User: The target is a Streptococcus N-acetyltransferase, possibly one domain of it: MSVVKIRSQEPSDGPALFQLYAQQGWDSFSQELLEQLLTASHWLMLEQEGQIIGSARYLTDGLRTVYLCELLVKAEYRRQGYGSQLMAELRRRYPGLRIDLISGADIFYDSLKMTRRGMGYRSKPEI

The starting design is an 85-residue minibinder: SRPPSPKEKEMTAELFEVLEEVLNSPKFSEKDKEKIRKLREIFKKEGVGINYLDKVSYIVKDKDKKLYERLLKVAAFFGDDIQEN

A model of the two together, with the target as the first chain:
């Protein structure tokens, strides 16, 4: 089996990233928005033989907090532990910072030894 | 879809063993056990979805620490089913 690796974003990742998000049905992310987000935020890409098969988008001040915005593994590559590998890489790169997020499934983050801090809130964007 | 890997088969089997121990344990109410039976049927039909595993965890977490720790190992493997956005 080909090796899966994790790397930072590259400027040429936009089209592949758009296909990954579109396949997931995340229609609020246009290609133009994703190209802008490639430079406006930080990304880990999960890659196999040059193909992006997953990603994590995050924000950080480099001093206190990493905020996880999206986490996604391509459907046919799921159930192989890659979500945990992406989170482990975030911890490895930012060992002194806390990682905050809004949880889609608490048991996953409990398995990573994270602690639930409370309810998350999200405003609905104006237009 | 792809056939399950040996690791996926192992973790799926571990989950079903945990569910069976819940069903045979006096620590859980019959109401909770009925929820577990419904979730078990979903896992059989659809495989181990992280959102349904999370529902199992809420039943187990505060009632049996050892069973919960076994669920954590399962969740670490199946967590890439999560789709945070």
């Amino acid at each position: 089996m080909s090796v899966v690796k994790i790397r930072s974003q590259e400027p040429s990742d936009g089209p592949a990233l758009f296909q990954l998000y579109a396949q997931q049905g995340w229609d609020s992310f246009s290609q133009e928005l994703l190209e802008q987000l490639l430079t406006a935020s930080h990304w880990l890409m999960l890659e196999q033989e040059g193909q992006i098969i997953g990603s994590a988008r995050y924000l950080t001040d480099g001093l206190r907090t990493v905020y996880l915005c999206e986490l996604l593994v391509k459907a046919e590559y799921r159930r192989q532990g890659y979500g945990s590998q992406l989170m482990a890489e975030l911890r490895r790169r930012y060992p002194g910072l806390r990682i905050d997020l809004i949880s889609g499934a608490d048991i996953f983050y409990d398995s990573l030894k994270m602690t639930r801090r409370g309810m998350g809130y999200r405003s609905k964007p104006e237009i | 879809s792809r056939p399950p890997s040996p690791k996926e088969k192992e973790m799926t089997a571990e989950l079903f063993e945990v569910l069976e121990e819940v069903l045979n344990s006096p620590k859980f109410s019959e109401k909770d056990k009925e929820k577990i039976r419904k979730l078990r049927e979903i896992f059989k039909k659809e495989g181990v979805g992280i959102n349904y595993l999370d529902k199992v965890s809420y039943i187990v977490k505060d009632k049996d620490k050892k069973l919960y720790e076994r669920l954590l190992k399962v969740a670490a493997f199946f967590g890439d089913d999560i789709q945070e956005n």

Where does it sit?

Advisor: Its third and fourth helices cover target Ala105 to Ser111 and the loop around target Arg79. Its tail pairs with the target strand carrying Leu71. All structures and binding changes here are computed predictions, not observations. Replaced residues always belong to the binder, and their contact partners to the target.

User: The first trial makes Leu71Ile, Phe77Tyr and Ile82Val. What happens?

Advisor: Binder Leu71 grazes Ile107, Phe77 lies along Arg79 to Gly81, and Ile82 nestles among target Leu71, Ala105, Phe108 and Tyr109. Predicted affinity decreases. Ile71 meets Ile107 and Tyr77 adds a hydrogen bond to Arg79's backbone, but Val82 keeps only Phe108. That lost packing may outweigh the gains.

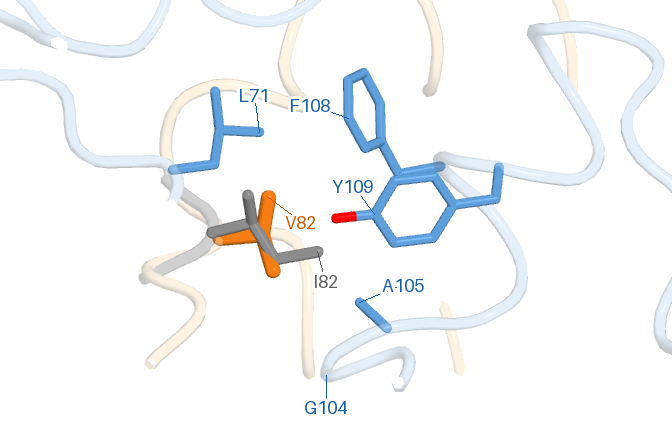
Ile82Val near target Leu71, Phe108 and Tyr109, with the old side chain gray, the new one orange and target residues blue. Dashes in these pictures mark polar contacts in a single prediction; the discussion ignores those that don't recur across predictions.

User: What about Asp81Glu, Gln83His and Glu84Arg?

Advisor: Asp81 brushes Arg78, Gln83 hydrogen-bonds to Gln24, and Glu84 bonds to Leu71, Gly104 and Tyr109. Predicted affinity is essentially unchanged, so the start remains the working design. His83 takes over the Leu71 and Tyr109 bonds, while Arg84 lies against Trp26, Phe29 and Glu70. The tail seems to compensate by sliding one residue.

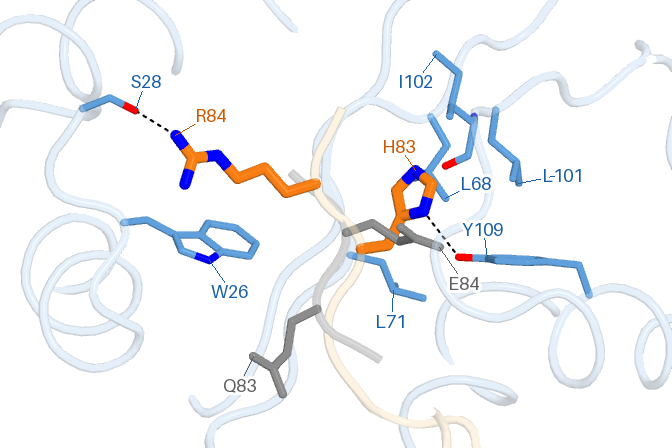
Gln83His and Glu84Arg with target Trp26, Leu71 and Tyr109.

User: And Tyr58Trp with Lys61Leu?

Advisor: Tyr58 hydrogen-bonds to Asp106, and Lys61 forms a salt bridge with Asp110. The pair decreases predicted affinity. Trp58 rests against Asp106 and Arg116 without the hydrogen bond, and Leu61 finds no lasting partner. This acidic patch probably prefers polar partners.

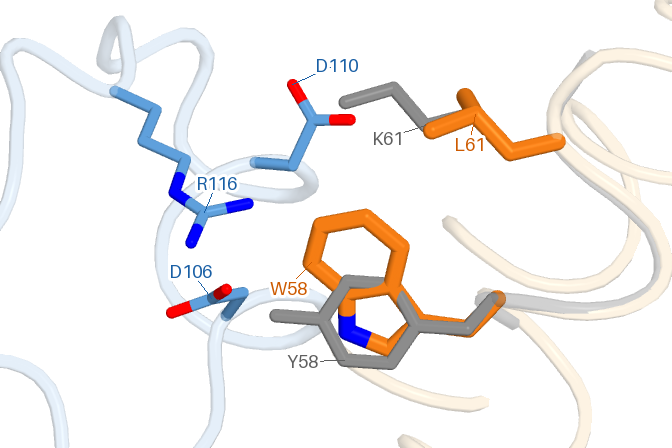
Tyr58Trp and Lys61Leu with target Asp106, Asp110 and Arg116.

User: What do Arg2Tyr, Ile50Ser and Phe78His do?

Advisor: Arg2 bonds to Glu76's backbone, Ile50 covers Ala105 and Phe108, and Phe78 leans on Arg79. Predicted affinity decreases. Tyr2 bonds to Ser2 and Gln48 instead, His78 keeps Arg79, and Ser50 hardly reaches the target. Lost hydrophobic cover is one plausible cause.

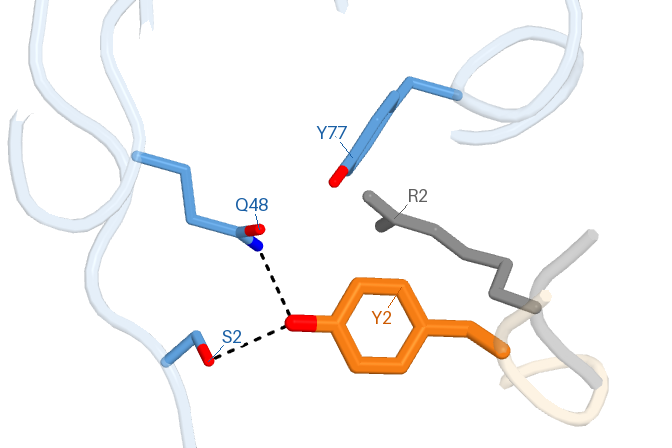
Arg2Tyr near target Ser2, Gln48 and Tyr77, with the old binder overlaid on the new pose.

User: How about Asp54Asn and Gly79Arg?

Advisor: Asp54 bonds to the backbone of Asp106 and Ile107, despite Asp106's like charge, and Gly79 skims Phe108. Predicted affinity decreases sharply. No reliable bound arrangement emerges, so contacts cannot explain it. Aspartate may suit the start of that target helix, or arginine may crowd the binder's turn.

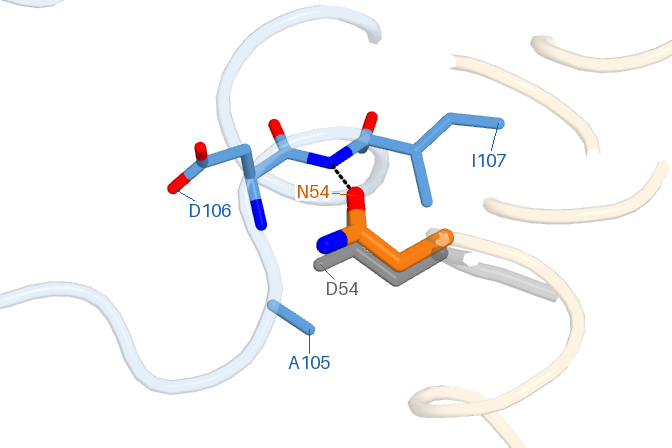
Asp54Asn with target Ala105, Asp106 and Ile107.

User: And Asp54Arg, Leu72Gln and Glu84Lys?

Advisor: Asp54 holds that helix start, binder Leu72 touches Asp110 and Ser111, and Glu84 bonds to Leu71, Gly104 and Tyr109. There is a large decrease in predicted affinity, and the binder's placement becomes uncertain. Reversing two charges may disrupt hydrogen bonding, but no single replacement can be blamed.

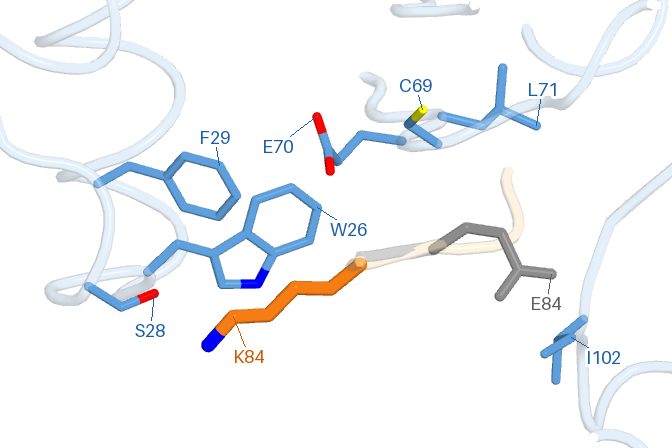
Glu84Lys with target Trp26, Glu70 and Leu71.

User: What follows from Ala75Gly, Gln83Ser and Asn85Gln?

Advisor: Ala75 touches Ile107, Gln83 contacts Gln24, Leu72 and Arg78, and Asn85 meets Trp26 and Arg122. Predicted affinity decreases. Gln85 adds Phe29, but Gly75 and Ser83 make only glancing contacts, suggesting that the shortened residues give up useful packing.

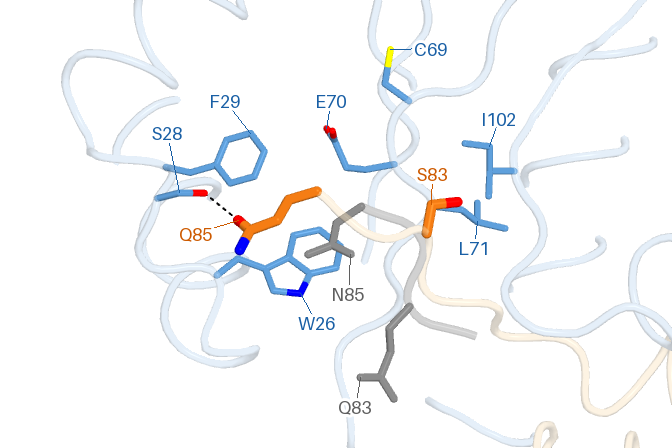
Asn85Gln and Gln83Ser with target Trp26, Phe29 and Leu71.

User: What about Tyr52Asp, Asp81Glu and Ile82Asp?

Advisor: Tyr52 has no stable partner, Asp81 brushes Arg78, and Ile82 sits among Leu71, Ala105, Phe108 and Tyr109. Predicted affinity increases, and this becomes the working design. Asp82 makes the Leu71, Gly104 and Tyr109 bonds formerly made by Glu84. Glu81 settles against Arg78, binder Asp80 pairs with Val73's backbone, and Asp52 stays off the interface. The shifted strand pairing may be responsible, although no replacement is tested alone.

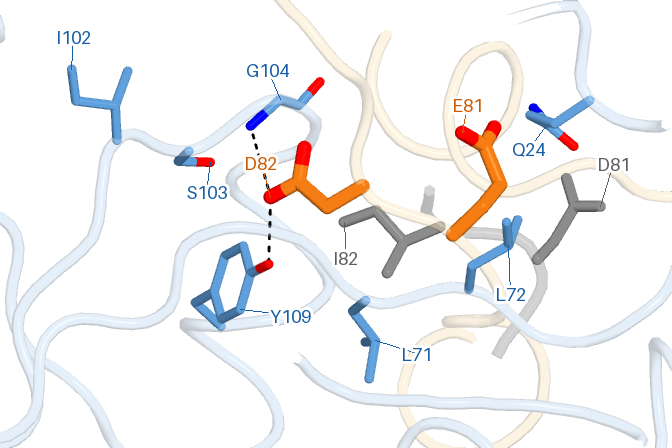
Ile82Asp and Asp81Glu near target Leu71, Gly104 and Tyr109, with the old binder overlaid on the new pose.

User: And Leu72Lys with Asp80Gly?

Advisor: Binder Leu72 now touches Ile107, Asp110 and Ser111, while Asp80 bonds to Val73 and Arg79. These replacements increase predicted affinity, and both join the working design. Lys72 keeps the same neighbors. Gly80 makes little contact, but binder Glu81 inherits the Val73 and Arg79 bonds, while binder Asp82 releases Gly104 and Tyr109. Glycine may ease the turn into the strand, and lysine may complement Asp110's charge.

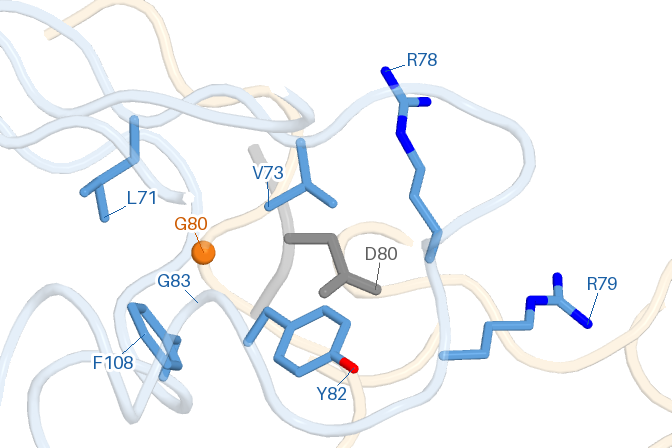
Asp80Gly with target Val73, Arg79 and Phe108.

User: What do Arg2Trp and Gly80Trp do?

Advisor: Arg2 bonds to the backbone of Glu76 and Arg78, and Gly80 lightly touches Leu71, Val73, Gly83 and Phe108. Predicted affinity decreases steeply, with no trustworthy complex to inspect. Tryptophan may be too bulky for the turn, and losing arginine's bonds could contribute.

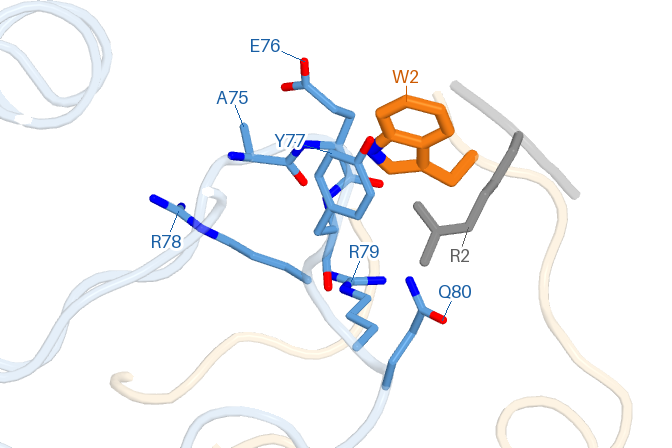
Arg2Trp near target Glu76, Arg78 and Gln80, with the variant overlaid on the earlier pose.

User: How about Phe78Tyr and Glu84Lys?

Advisor: Phe78 leans on Arg79, and Glu84 now lies against Trp26 and the like-charged Glu70. Predicted affinity decreases. Tyr78 keeps Arg79 and Lys84 adds Phe29, but binder Asn85 loses Leu101 and Tyr109. Disturbing the tail's end may cost more than relieving the repulsion gains.

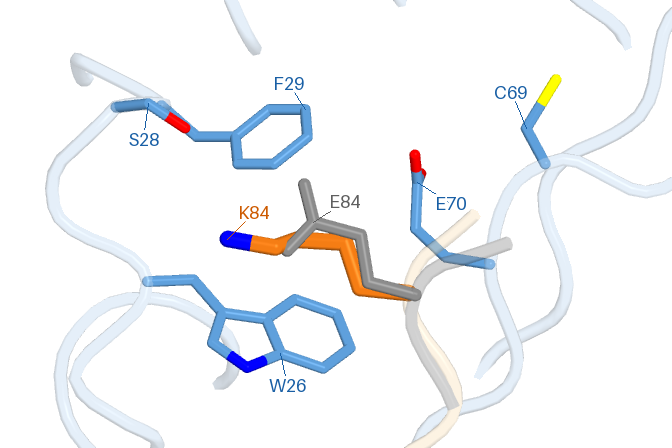
Glu84Lys with target Trp26, Phe29 and Glu70.

User: And Ile50Val, Lys72Thr and Glu81Leu?

Advisor: Ile50 covers Ala105 and Phe108, Lys72 reaches Ile107, Asp110 and Ser111, and Glu81 bonds to Val73 and Arg79. Predicted affinity decreases greatly. Val50 loses Phe108, Thr72 loses Asp110, and Leu81 gives up its bonds and turns toward Gln24 and Trp26. Binder Gln83 and Asn85 lose their strand pairing, so the damage probably has several sources.

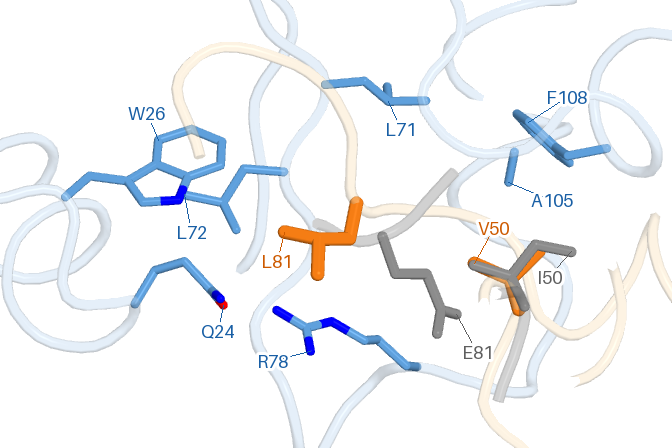
Glu81Leu and Ile50Val with target Gln24, Trp26, Arg78 and Phe108.

User: What happens with Gly80Leu and Asn85Val?

Advisor: Gly80 makes only light contact, while Asn85 bonds to Tyr67, Cys69, Tyr109 and Arg122 and touches Leu101 and Ile102. The result is a large decrease in predicted affinity. Leu80 lodges against Gly104, Ala105, Phe108 and Tyr109, while Val85 loses Leu101 and the Tyr67 and Tyr109 bonds. Extra packing apparently cannot replace a flexible turn and a polar tip.

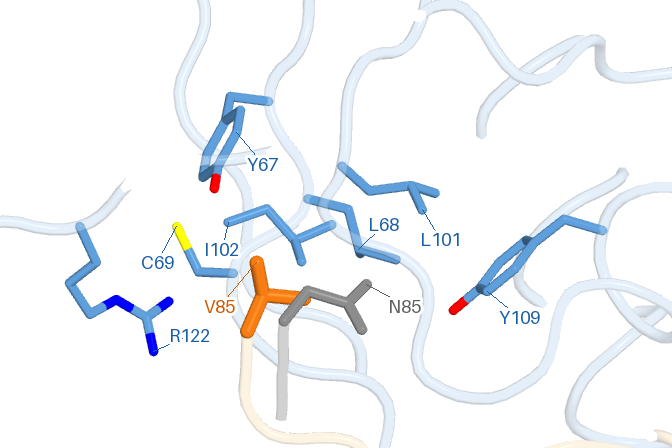
Asn85Val with target Tyr67, Cys69 and Tyr109.

User: And Ala75Leu with Asn85Gly?

Advisor: Ala75 sits against Ile107, and Asn85 holds that same network. Predicted affinity decreases sharply, and the binder cannot be placed with confidence. Leucine might crowd the helix contact, while glycine removes the side chain anchoring the tip.

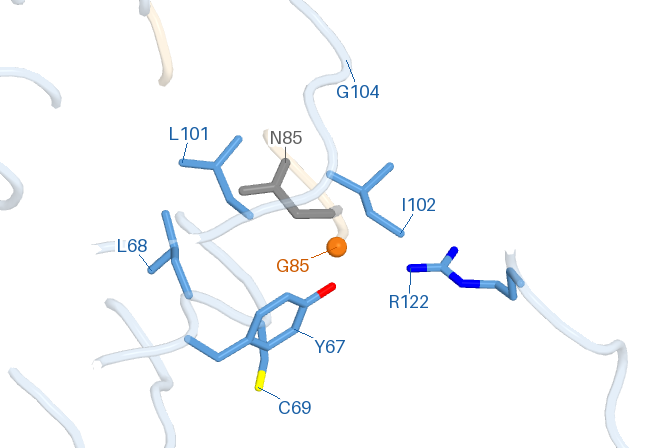
Asn85Gly with target Tyr67, Leu101 and Arg122.

User: What about Ile50Val, Glu81Asn and Glu84Arg?

Advisor: Ile50 covers Ala105 and Phe108, Glu81 engages Val73, Arg78 and Arg79, and Glu84 touches Trp26 and Glu70. Predicted affinity decreases. Arg84 adds Phe29, but Val50 loses Phe108, Asn81 loses the Arg79 bond, and binder Asn85 releases Leu101 and Tyr109. These losses plausibly add up.

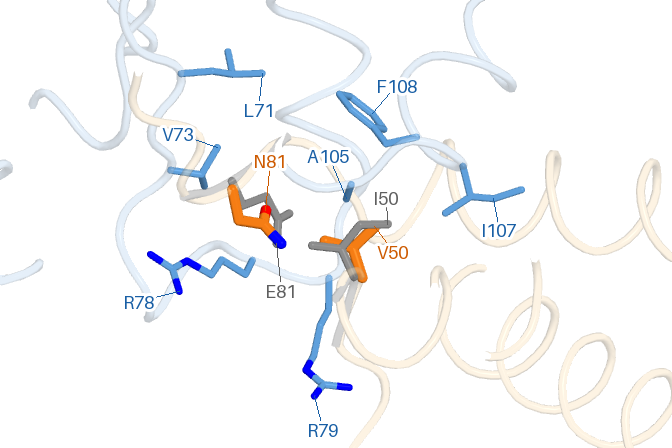
Glu81Asn and Ile50Val with target Val73, Arg79 and Phe108.

User: How do Phe77Ser, Glu84Asn and Asn85Trp fare?

Advisor: Phe77 lies along Arg79 to Gly81, Glu84 touches Trp26 and Glu70, and Asn85 anchors the tip. This trial decreases predicted affinity. Ser77 makes backbone bonds but loses the ring's packing, Asn84 keeps its neighbors, and Trp85 loses the Tyr67, Cys69 and Tyr109 bonds. Either loss could account for it.

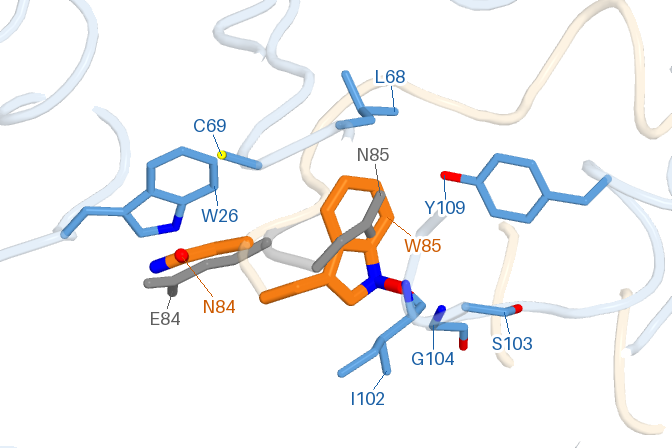
Asn85Trp and Glu84Asn with target Trp26, Ile102 and Ser103.

User: And Gly47Glu with Ala75Met?

Advisor: Gly47 grazes Arg79, and Ala75 sits against Ile107. Predicted affinity decreases greatly. Glu47 gains a salt bridge with Arg79 and Met75 reaches Phe108, yet binder Ile50 and Asp54 lose their packing against Phe108 and Ile107, respectively. Methionine may wedge the helices away from the target.

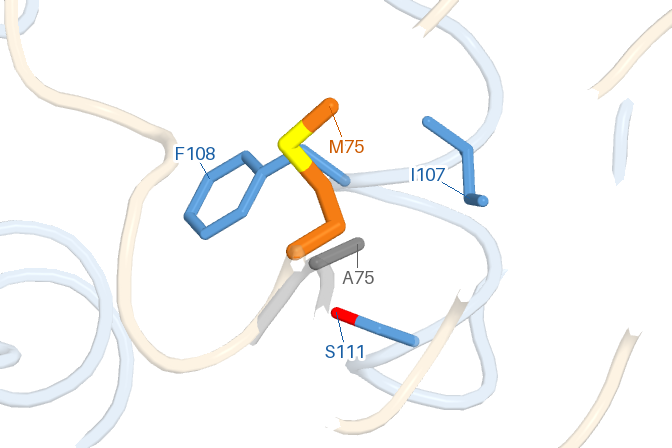
Ala75Met with target Ile107, Phe108 and Ser111.

User: Which design comes out best, and what does this target want?

Advisor: The best carries Tyr52Asp, Leu72Lys, Asp80Gly, Asp81Glu and Ile82Asp: SRPPSPKEKEMTAELFEVLEEVLNSPKFSEKDKEKIRKLREIFKKEGVGINDLDKVSYIVKDKDKKLYERLKKVAAFFGGEDQEN

Its predicted affinity is far above the start's, and its interface is confidently modelled.

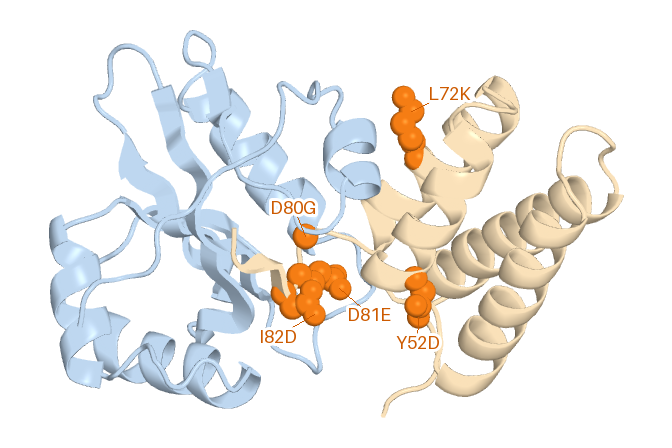
The final complex, with the target pale blue, the binder pale orange and side chains that differ from the start as orange spheres.

Because replacements come in groups, preferences at single positions are inferences. On the binder's helices, the predictions favor hydrophobic Ile50 against target Phe108, small Ala75 against target Ile107, and aromatic Phe77 and Phe78 along the target's Arg79 loop. They also favor binder Asp54 at the start of the target helix, with hydrogen-bond donors or positive charges at binder positions 58, 61 and 72 facing target Asp106 and Asp110.

In the binder's tail, they favor flexible Gly80, acidic Glu81 and Asp82, and polar Asn85, with backbone pairing to target Val73, Leu71 and Cys69. They disfavor bulk at binder positions 75 and 80, shorter side chains at 50, and new contacts gained at the expense of existing packing and hydrogen bonds.